A leucine on a helix, followed closely by a glycine-bearing loop and a short strand, marks this site on a DUF1273 family protein from an Oscillospiraceae bacterium. The binder is a nanobody, numbered sequentially along its chain. All structures and binding outcomes here come from a model, and none has been measured.

Target: MISKKEVPGVKICCFTGHRTIAPTTRTYLVALLNKTLEDLIADGFTEFRTGGARGFDTLAALSVLALRQKHPHVRLCLYLPCRDQTKDWPLGDHVIFENILKQADEVHYLFPTYEKGCMHARNRALVDGSDLCIAYLTENRGGTLYTCSYALKQGVALLNLYDKLS

Starting nanobody: QVQLVESGGGLVQAGGSLRLSCAASGSIIIFSQFGWYRQAPGKQRELVAAISYGNLTVYADSVKGRFTLSRDNAKNTVYLQMNSLKPEDTAVYYCNVRTYNSYWGQGTQVTVSS

Predicted structure:
Amino acid sequence: MISKKEVPGVKICCFTGHRTIAPTTRTYLVALLNKTLEDLIADGFTEFRTGGARGFDTLAALSVLALRQKHPHVRLCLYLPCRDQTKDWPLGDHVIFENILKQADEVHYLFPTYEKGCMHARNRALVDGSDLCIAYLTENRGGTLYTCSYALKQGVALLNLYDKLS
Amino acid sequence: QVQLVESGGGLVQAGGSLRLSCAASGSIIIFSQFGWYRQAPGKQRELVAAISYGNLTVYADSVKGRFTLSRDNAKNTVYLQMNSLKPEDTAVYYCNVRTYNSYWGQGTQVTVSS
Repeated sequence: MISKKEVPGVKICCFTGHRTIAPTTRTYLVALLNKTLEDLIADGFTEFRTGGARGFDTLAALSVLALRQKHPHVRLCLYLPCRDQTKDWPLGDHVIFENILKQADEVHYLFPTYEKGCMHARNRALVDGSDLCIAYLTENRGGTLYTCSYALKQGVALLNLYDKLS
Repeated sequence: QVQLVESGGGLVQAGGSLRLSCAASGSIIIFSQFGWYRQAPGKQRELVAAISYGNLTVYADSVKGRFTLSRDNAKNTVYLQMNSLKPEDTAVYYCNVRTYNSYWGQGTQVTVSS
């Protein structure tokens, strides 16, 4: 019998979501996200891709890292638009990002420094090759809408957690 | 395992309307995403429209403003309302349901005469 390491079959989940999460929603969103991730891990998902942004991206990354403690085969992969994306972030956000970066299993930089269009390029790279896109889209605008629409156009399954919270 | 039943195709004059439906049954899960694709003779299958569980829709540029995709989650059914039909809309239309896997219907012919 071929071991699982010798048979490629990685199921891949990416995340996209708003950079602001209402405090009253955060607890319910975290609970739903953790349950969803447990179900996905049980269904064979092993690679989880985040874009490294504040808000939902950070929440998703932290949830994946927490679940990796129970499921050591789970991998967190960061898809970052450039190496200096956090240069203007508040200190607290920068510290959280650096902690996630230190723990990620893979880090992919789309560009060495900021370039026009790098955020969209990162968003497309998150989705390309993924089997599922988990979203937190509360308003049909912004980069989250861009990524969700791209996922639909590419035939990548889309699960918007906001639909389950409302 | 998911079964798809497509209906609503047929022959229509240019400028007319048709409504396609696709009902899904079997192991339907909350992640289900529906799409309509079409394939004309000698051409590759192309996306026409897709709709997420939460009703986010996308359309091919060639059909924007003329086609409307909607879903009834209680019936696990999607509807493609096709208005202002043109001869170039002639194709076999395929329903697609995507969860972690992709499931396809058998197709329904749409023919638009000039």

The leucine is the target's Leu152, and the nanobody's Gln33, Ser52, Leu56 and Val58 all rest against it. Each variant is built on the reference, the best design so far, and compared with it. Replacements are always in the nanobody.

Owing to Q33I+A50E, the complex is predicted to weaken sharply. In the reference, Gln33 of CDR1 lies against the target's Leu152 and Ala157 and hydrogen-bonds to the backbone of Val156 and Leu158, while Ala50 of CDR2 grazes Leu152. The variant has no reliable pose. Isoleucine cannot make those side-chain hydrogen bonds, and glutamate brings charge near a leucine, so either could be responsible.

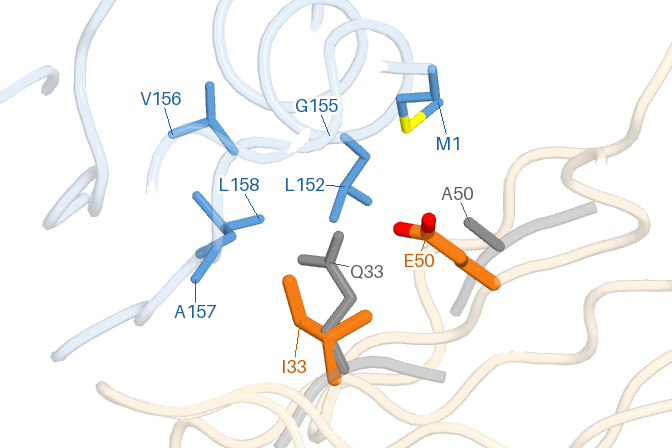
Q33I+A50E near the target's Leu152 and Gly155 to Leu158, with old side chains gray, new ones orange and target residues blue. Each close-up shows one of several predicted models, with close polar atoms joined by dashes; the text follows the consensus of the predictions, so the two can differ.

If S52G+Y53L+R98K+Y100F goes ahead, the reference is expected to remain by far the better binder. In CDR2, Ser52 meets the target's Leu152 and Tyr53 brushes Asp163. In CDR3, Arg98 lies along the target's Gly155, Val156 and Ala157, hydrogen-bonding to the Gly155 backbone, and Tyr100 covers Leu40 and Phe45. The model cannot place the variant convincingly, and the four replacements cannot be judged separately.

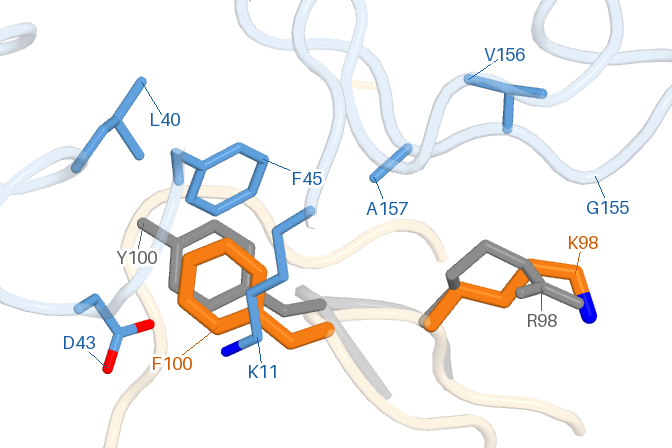
Y100F and R98K laid onto the earlier design's pose, with the target's Leu40, Asp43, Phe45 and Gly155 to Ala157.

Entry — R98Y, binder against the target: a large predicted regression from the reference. This replacement alone leaves the pose uncertain. Arginine's long arm can follow the target's Gly155 to Ala157 while its tip donates a hydrogen bond to the backbone, a combination that a rigid tyrosine ring probably cannot reproduce.

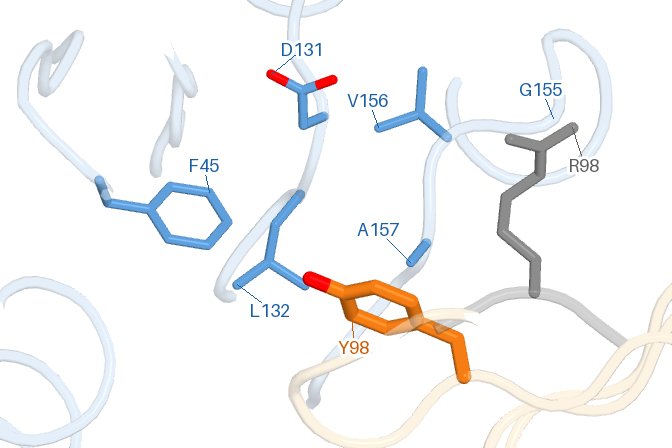
R98Y beside the target's Phe45, Asp131, Leu132 and Gly155 to Ala157.

With Q33M+L56D+R98Y+T99I, modelled binding falls steeply, and no dependable pose emerges. R98Y may be enough to explain this. In addition, methionine lacks the amide of Gln33, and aspartate puts a charge where Leu56 of CDR2 nestles against the target's Leu145, Cys148 and Leu152. Thr99 has only glancing contact to lose.

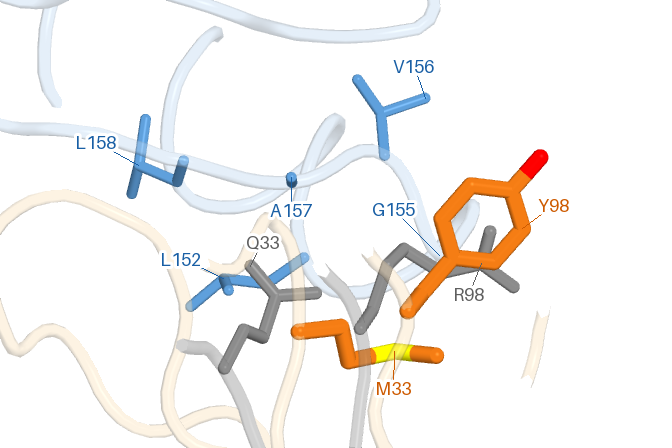
Q33M and R98Y laid onto the earlier design's pose, beside the target's Leu152 and Gly155 to Leu158.

If Q33K+R98K goes ahead, the reference is predicted to be much the stronger binder. Both side chains that hydrogen-bond to the target's backbone between Gly155 and Leu158 become lysine, and the pose is again unresolved. Lysine keeps arginine's charge but lacks its flat group of donors, and it cannot accept a hydrogen bond as glutamine can. Either difference may matter.

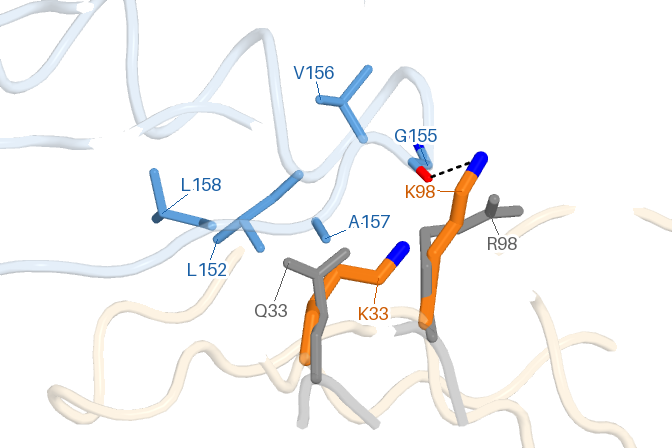
Q33K+R98K with the target's Leu152 and Gly155 to Leu158.

Entry — Q33W+S52W+V58E+R98Q: a large computed regression from the reference. No trustworthy pose is found. Two tryptophans may crowd the target's Leu152, glutamate replaces a valine that fits against Ser149, Leu152 and Lys153, and glutamine has less reach than Arg98. Their separate effects are unknown.

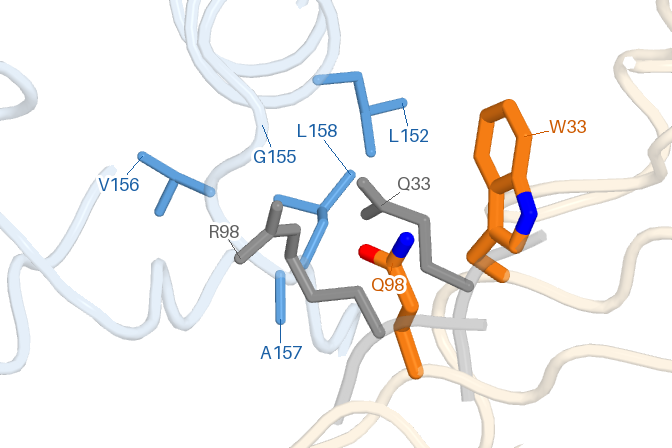
Q33W and R98Q next to the target's Leu152 and Gly155 to Leu158.

With F31L+Y53H, predicted binding stays about as before. Leu31 in CDR1 keeps the phenylalanine's contact with the target's Leu159 and adds Leu132, while His53 gives up a faint touch on Asp163. A smaller hydrophobic side chain seems tolerable at position 31 in this pairing, but the starting design remains the reference.

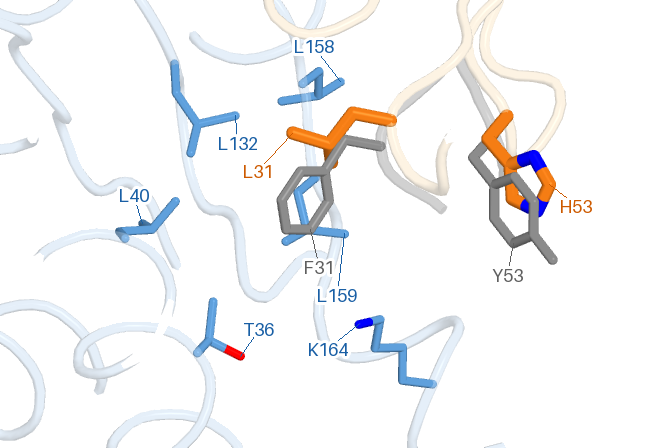
F31L+Y53H, with target residues including Leu132, Leu159 and Lys164.

If Y53A goes ahead, the reference is expected to be outperformed. Tyr53 only skims the target's Asp163, and alanine makes no lasting contact, so no new interaction at this position explains the gain. Removing the ring may let the neighboring loops settle differently. Y53A is carried forward, and in this new reference the nanobody's Phe31 lies against the target's Lys164.

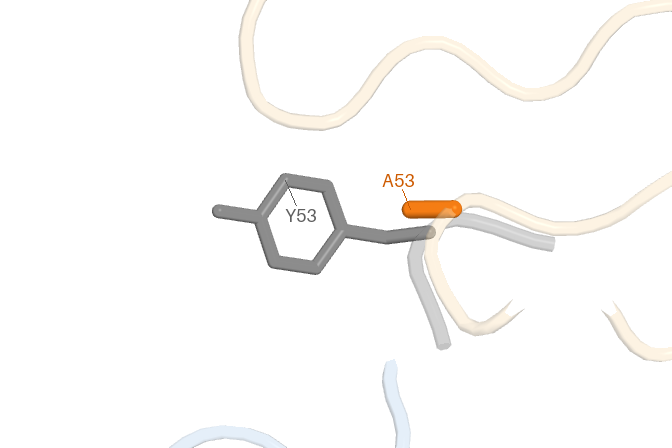
Y53A, with no target residue close enough to be drawn.

Entry — G54N, binder against the target: a large predicted regression from the reference. Gly54 of CDR2 sits just within reach of the target's Asp163. Asparagine brushes Leu137, Asn140, Asn160 and Asp163 without settling against any of them. The loop probably needs glycine's small size or backbone freedom to approach this surface.

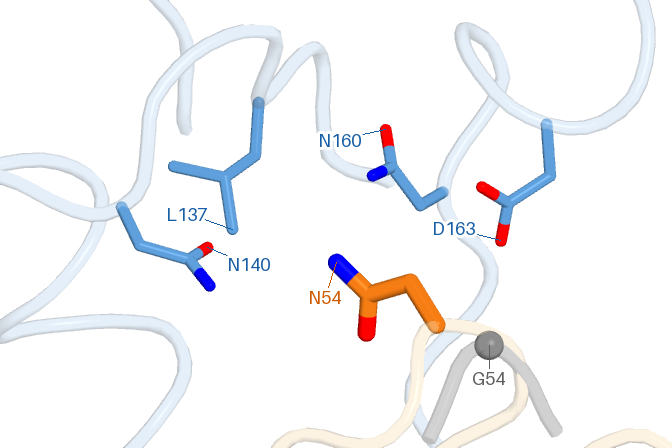
G54N among the target's Leu137, Asn140, Asn160 and Asp163.

Owing to I30R+Q33D, the complex is predicted to strengthen. Position 30 in CDR1 has no steady partner before or after. Asp33 keeps the contact with the target's Leu152 and the hydrogen bond to the Leu158 backbone, adds packing against Leu158, and drops the bond to Val156. A short carboxylate could suit an exposed backbone NH on this strand, although the gain cannot be assigned to it alone. Both replacements enter the reference.

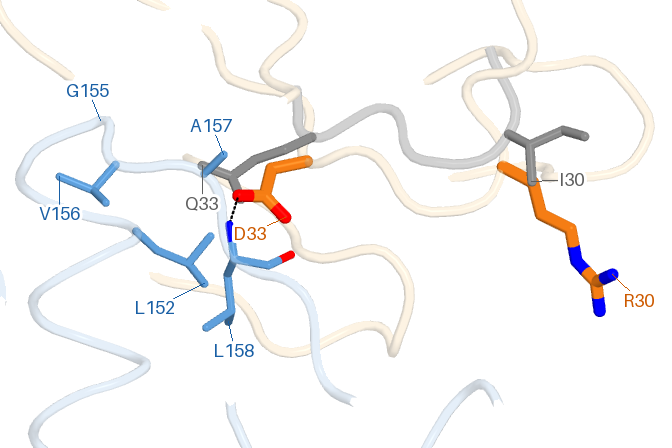
Q33D and I30R, with the target's Leu152 and Gly155 to Leu158.

If F31Y goes ahead, the reference is expected to be the better binder. Phe31 rests on the target's Lys164, whereas Tyr31 finds no stable contact. The added hydroxyl may disturb the ring's placement in this particular version of CDR1.

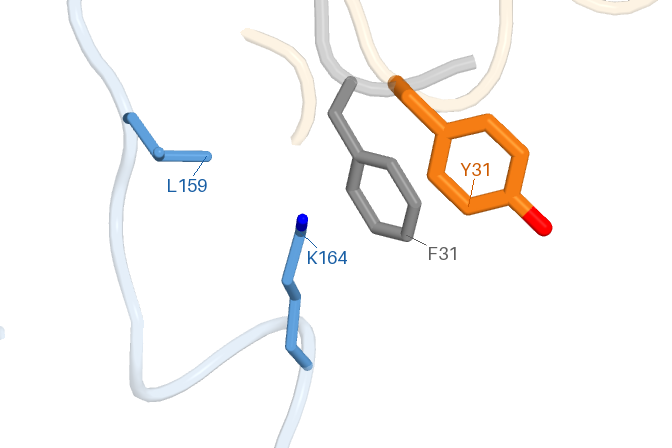
F31Y near the target's Leu159 and Lys164.

Entry — I28G, binder against the target: a predicted improvement on the reference. Neither residue at this CDR1 position holds on to the target, but the nanobody's Phe31 gains a contact with the target's Asp163. The effect looks indirect, with glycine perhaps freeing the loop to lie closer. I28G is kept.

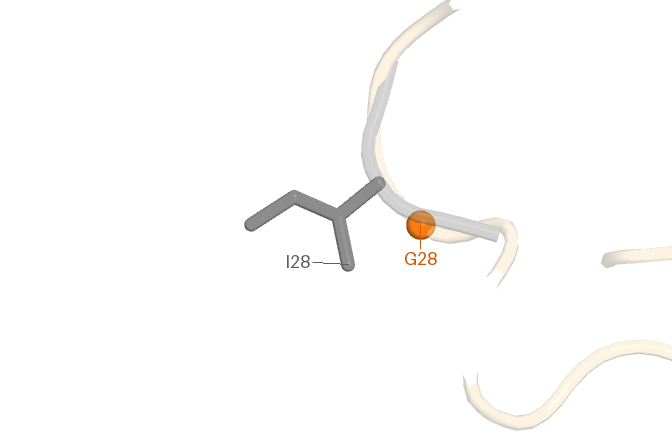
I28G, with no target residue near enough to be shown.

With F31R+D33G+Y59A+N101Y, the modelled complex weakens greatly. Arg31 only grazes the target's Lys164, a like charge, where phenylalanine lay against both Asp163 and Lys164. Gly33 loses Leu152 and Leu158, and Ala59 loses a light touch on Lys153. Tyr101 in CDR3 gains contact with the target's Pro8 and a hydrogen bond to Asp43, but the pose shifts, breaking the backbone bond from the nanobody's Gly54 to Asp163 and parting its Arg98 from Ala157. New peripheral contacts apparently do not repay these losses.

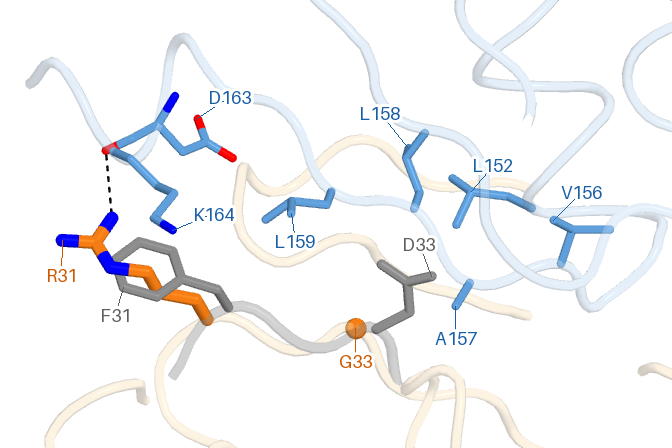
F31R and D33G, with target residues including Leu152, Leu158, Asp163 and Lys164.

If F31Y+S32A+F34M+A53Y goes ahead, the reference is predicted to be surpassed. Tyr31 rests on the target's Lys164, and the restored Tyr53 packs against Asp163, which position 31 no longer does. Positions 32 and 34 have no steady target contact either way, though they could reshape CDR1. Each tyrosine lost an earlier one-residue comparison, so their value seems to depend on the surrounding loops. All four replacements are carried forward, with no single one credited.

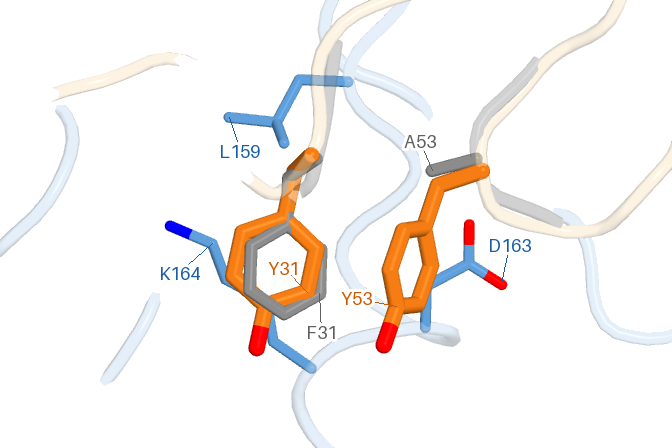
F31Y and A53Y beside the target's Leu159, Asp163 and Lys164.

Entry — G28I+D33Q+M34F+T99S: a large predicted regression from the reference. Three CDR1 positions revert to their starting residues. Gln33 regains the target's Ala157 and the bond to the Val156 backbone but gives up packing on Leu158. Positions 28 and 34 stay out of contact, and Ser99 skims Ala157 as threonine does. The contacts do not account for so large a drop, though undoing the earlier changes to CDR1 may contribute.

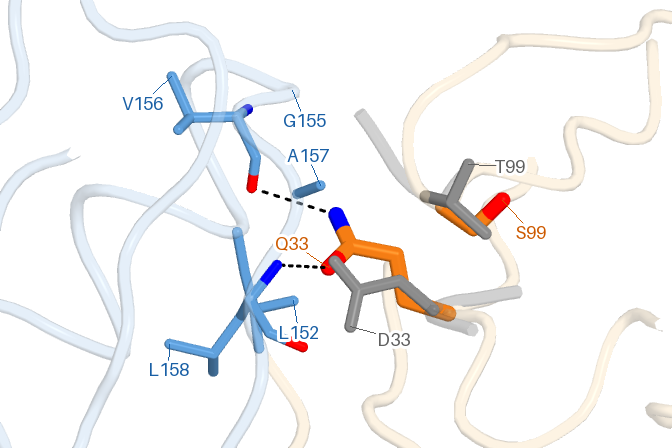
D33Q and T99S with the target's Leu152 and Gly155 to Leu158.

The best design overall carries I28G+I30R+F31Y+S32A+Q33D+F34M, all in CDR1, with position 53 back at tyrosine. It is predicted to bind far better than the start, and the model is confident of its interface.

Final nanobody: QVQLVESGGGLVQAGGSLRLSCAASGSGIRYADMGWYRQAPGKQRELVAAISYGNLTVYADSVKGRFTLSRDNAKNTVYLQMNSLKPEDTAVYYCNVRTYNSYWGQGTQVTVSS

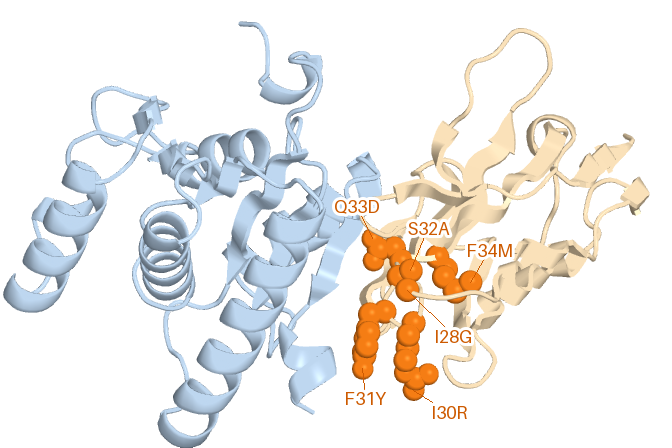
The whole final complex, with the target pale blue, the nanobody pale orange and side chains that differ from the start as orange spheres.

The predictions favor a binder that covers the target's helix and hydrogen-bonds to the backbone just beyond it. Arginine at nanobody position 98 serves the target's Gly155 to Ala157, and every variant that replaces it loses a dependable pose. Position 33 appears to want a hydrogen-bond acceptor for the Leu158 backbone, with aspartate in the best design. Hydrophobic Leu56 and Val58 cover the target's Leu152 and its neighbors, while Tyr100 spans Leu40, Phe45 and Leu132 and hydrogen-bonds to Asp43. The nanobody's framework meets the target's Lys153 through Leu47 and a salt bridge from Asp61, with Lys64 an untested like charge nearby.

Toward the target's Asp163 and Lys164, the models favor glycine at binder position 54, an uncharged ring at 31 and, depending on the neighboring loop, alanine or tyrosine at 53. Glycine at 28 helps without touching the target. The clearest things to avoid are tyrosine at 98 and asparagine at 54. Charge at 56 or 58, arginine at 31, and a side chain at 33 that cannot accept a hydrogen bond also look unfavorable, though these are seen only alongside other replacements.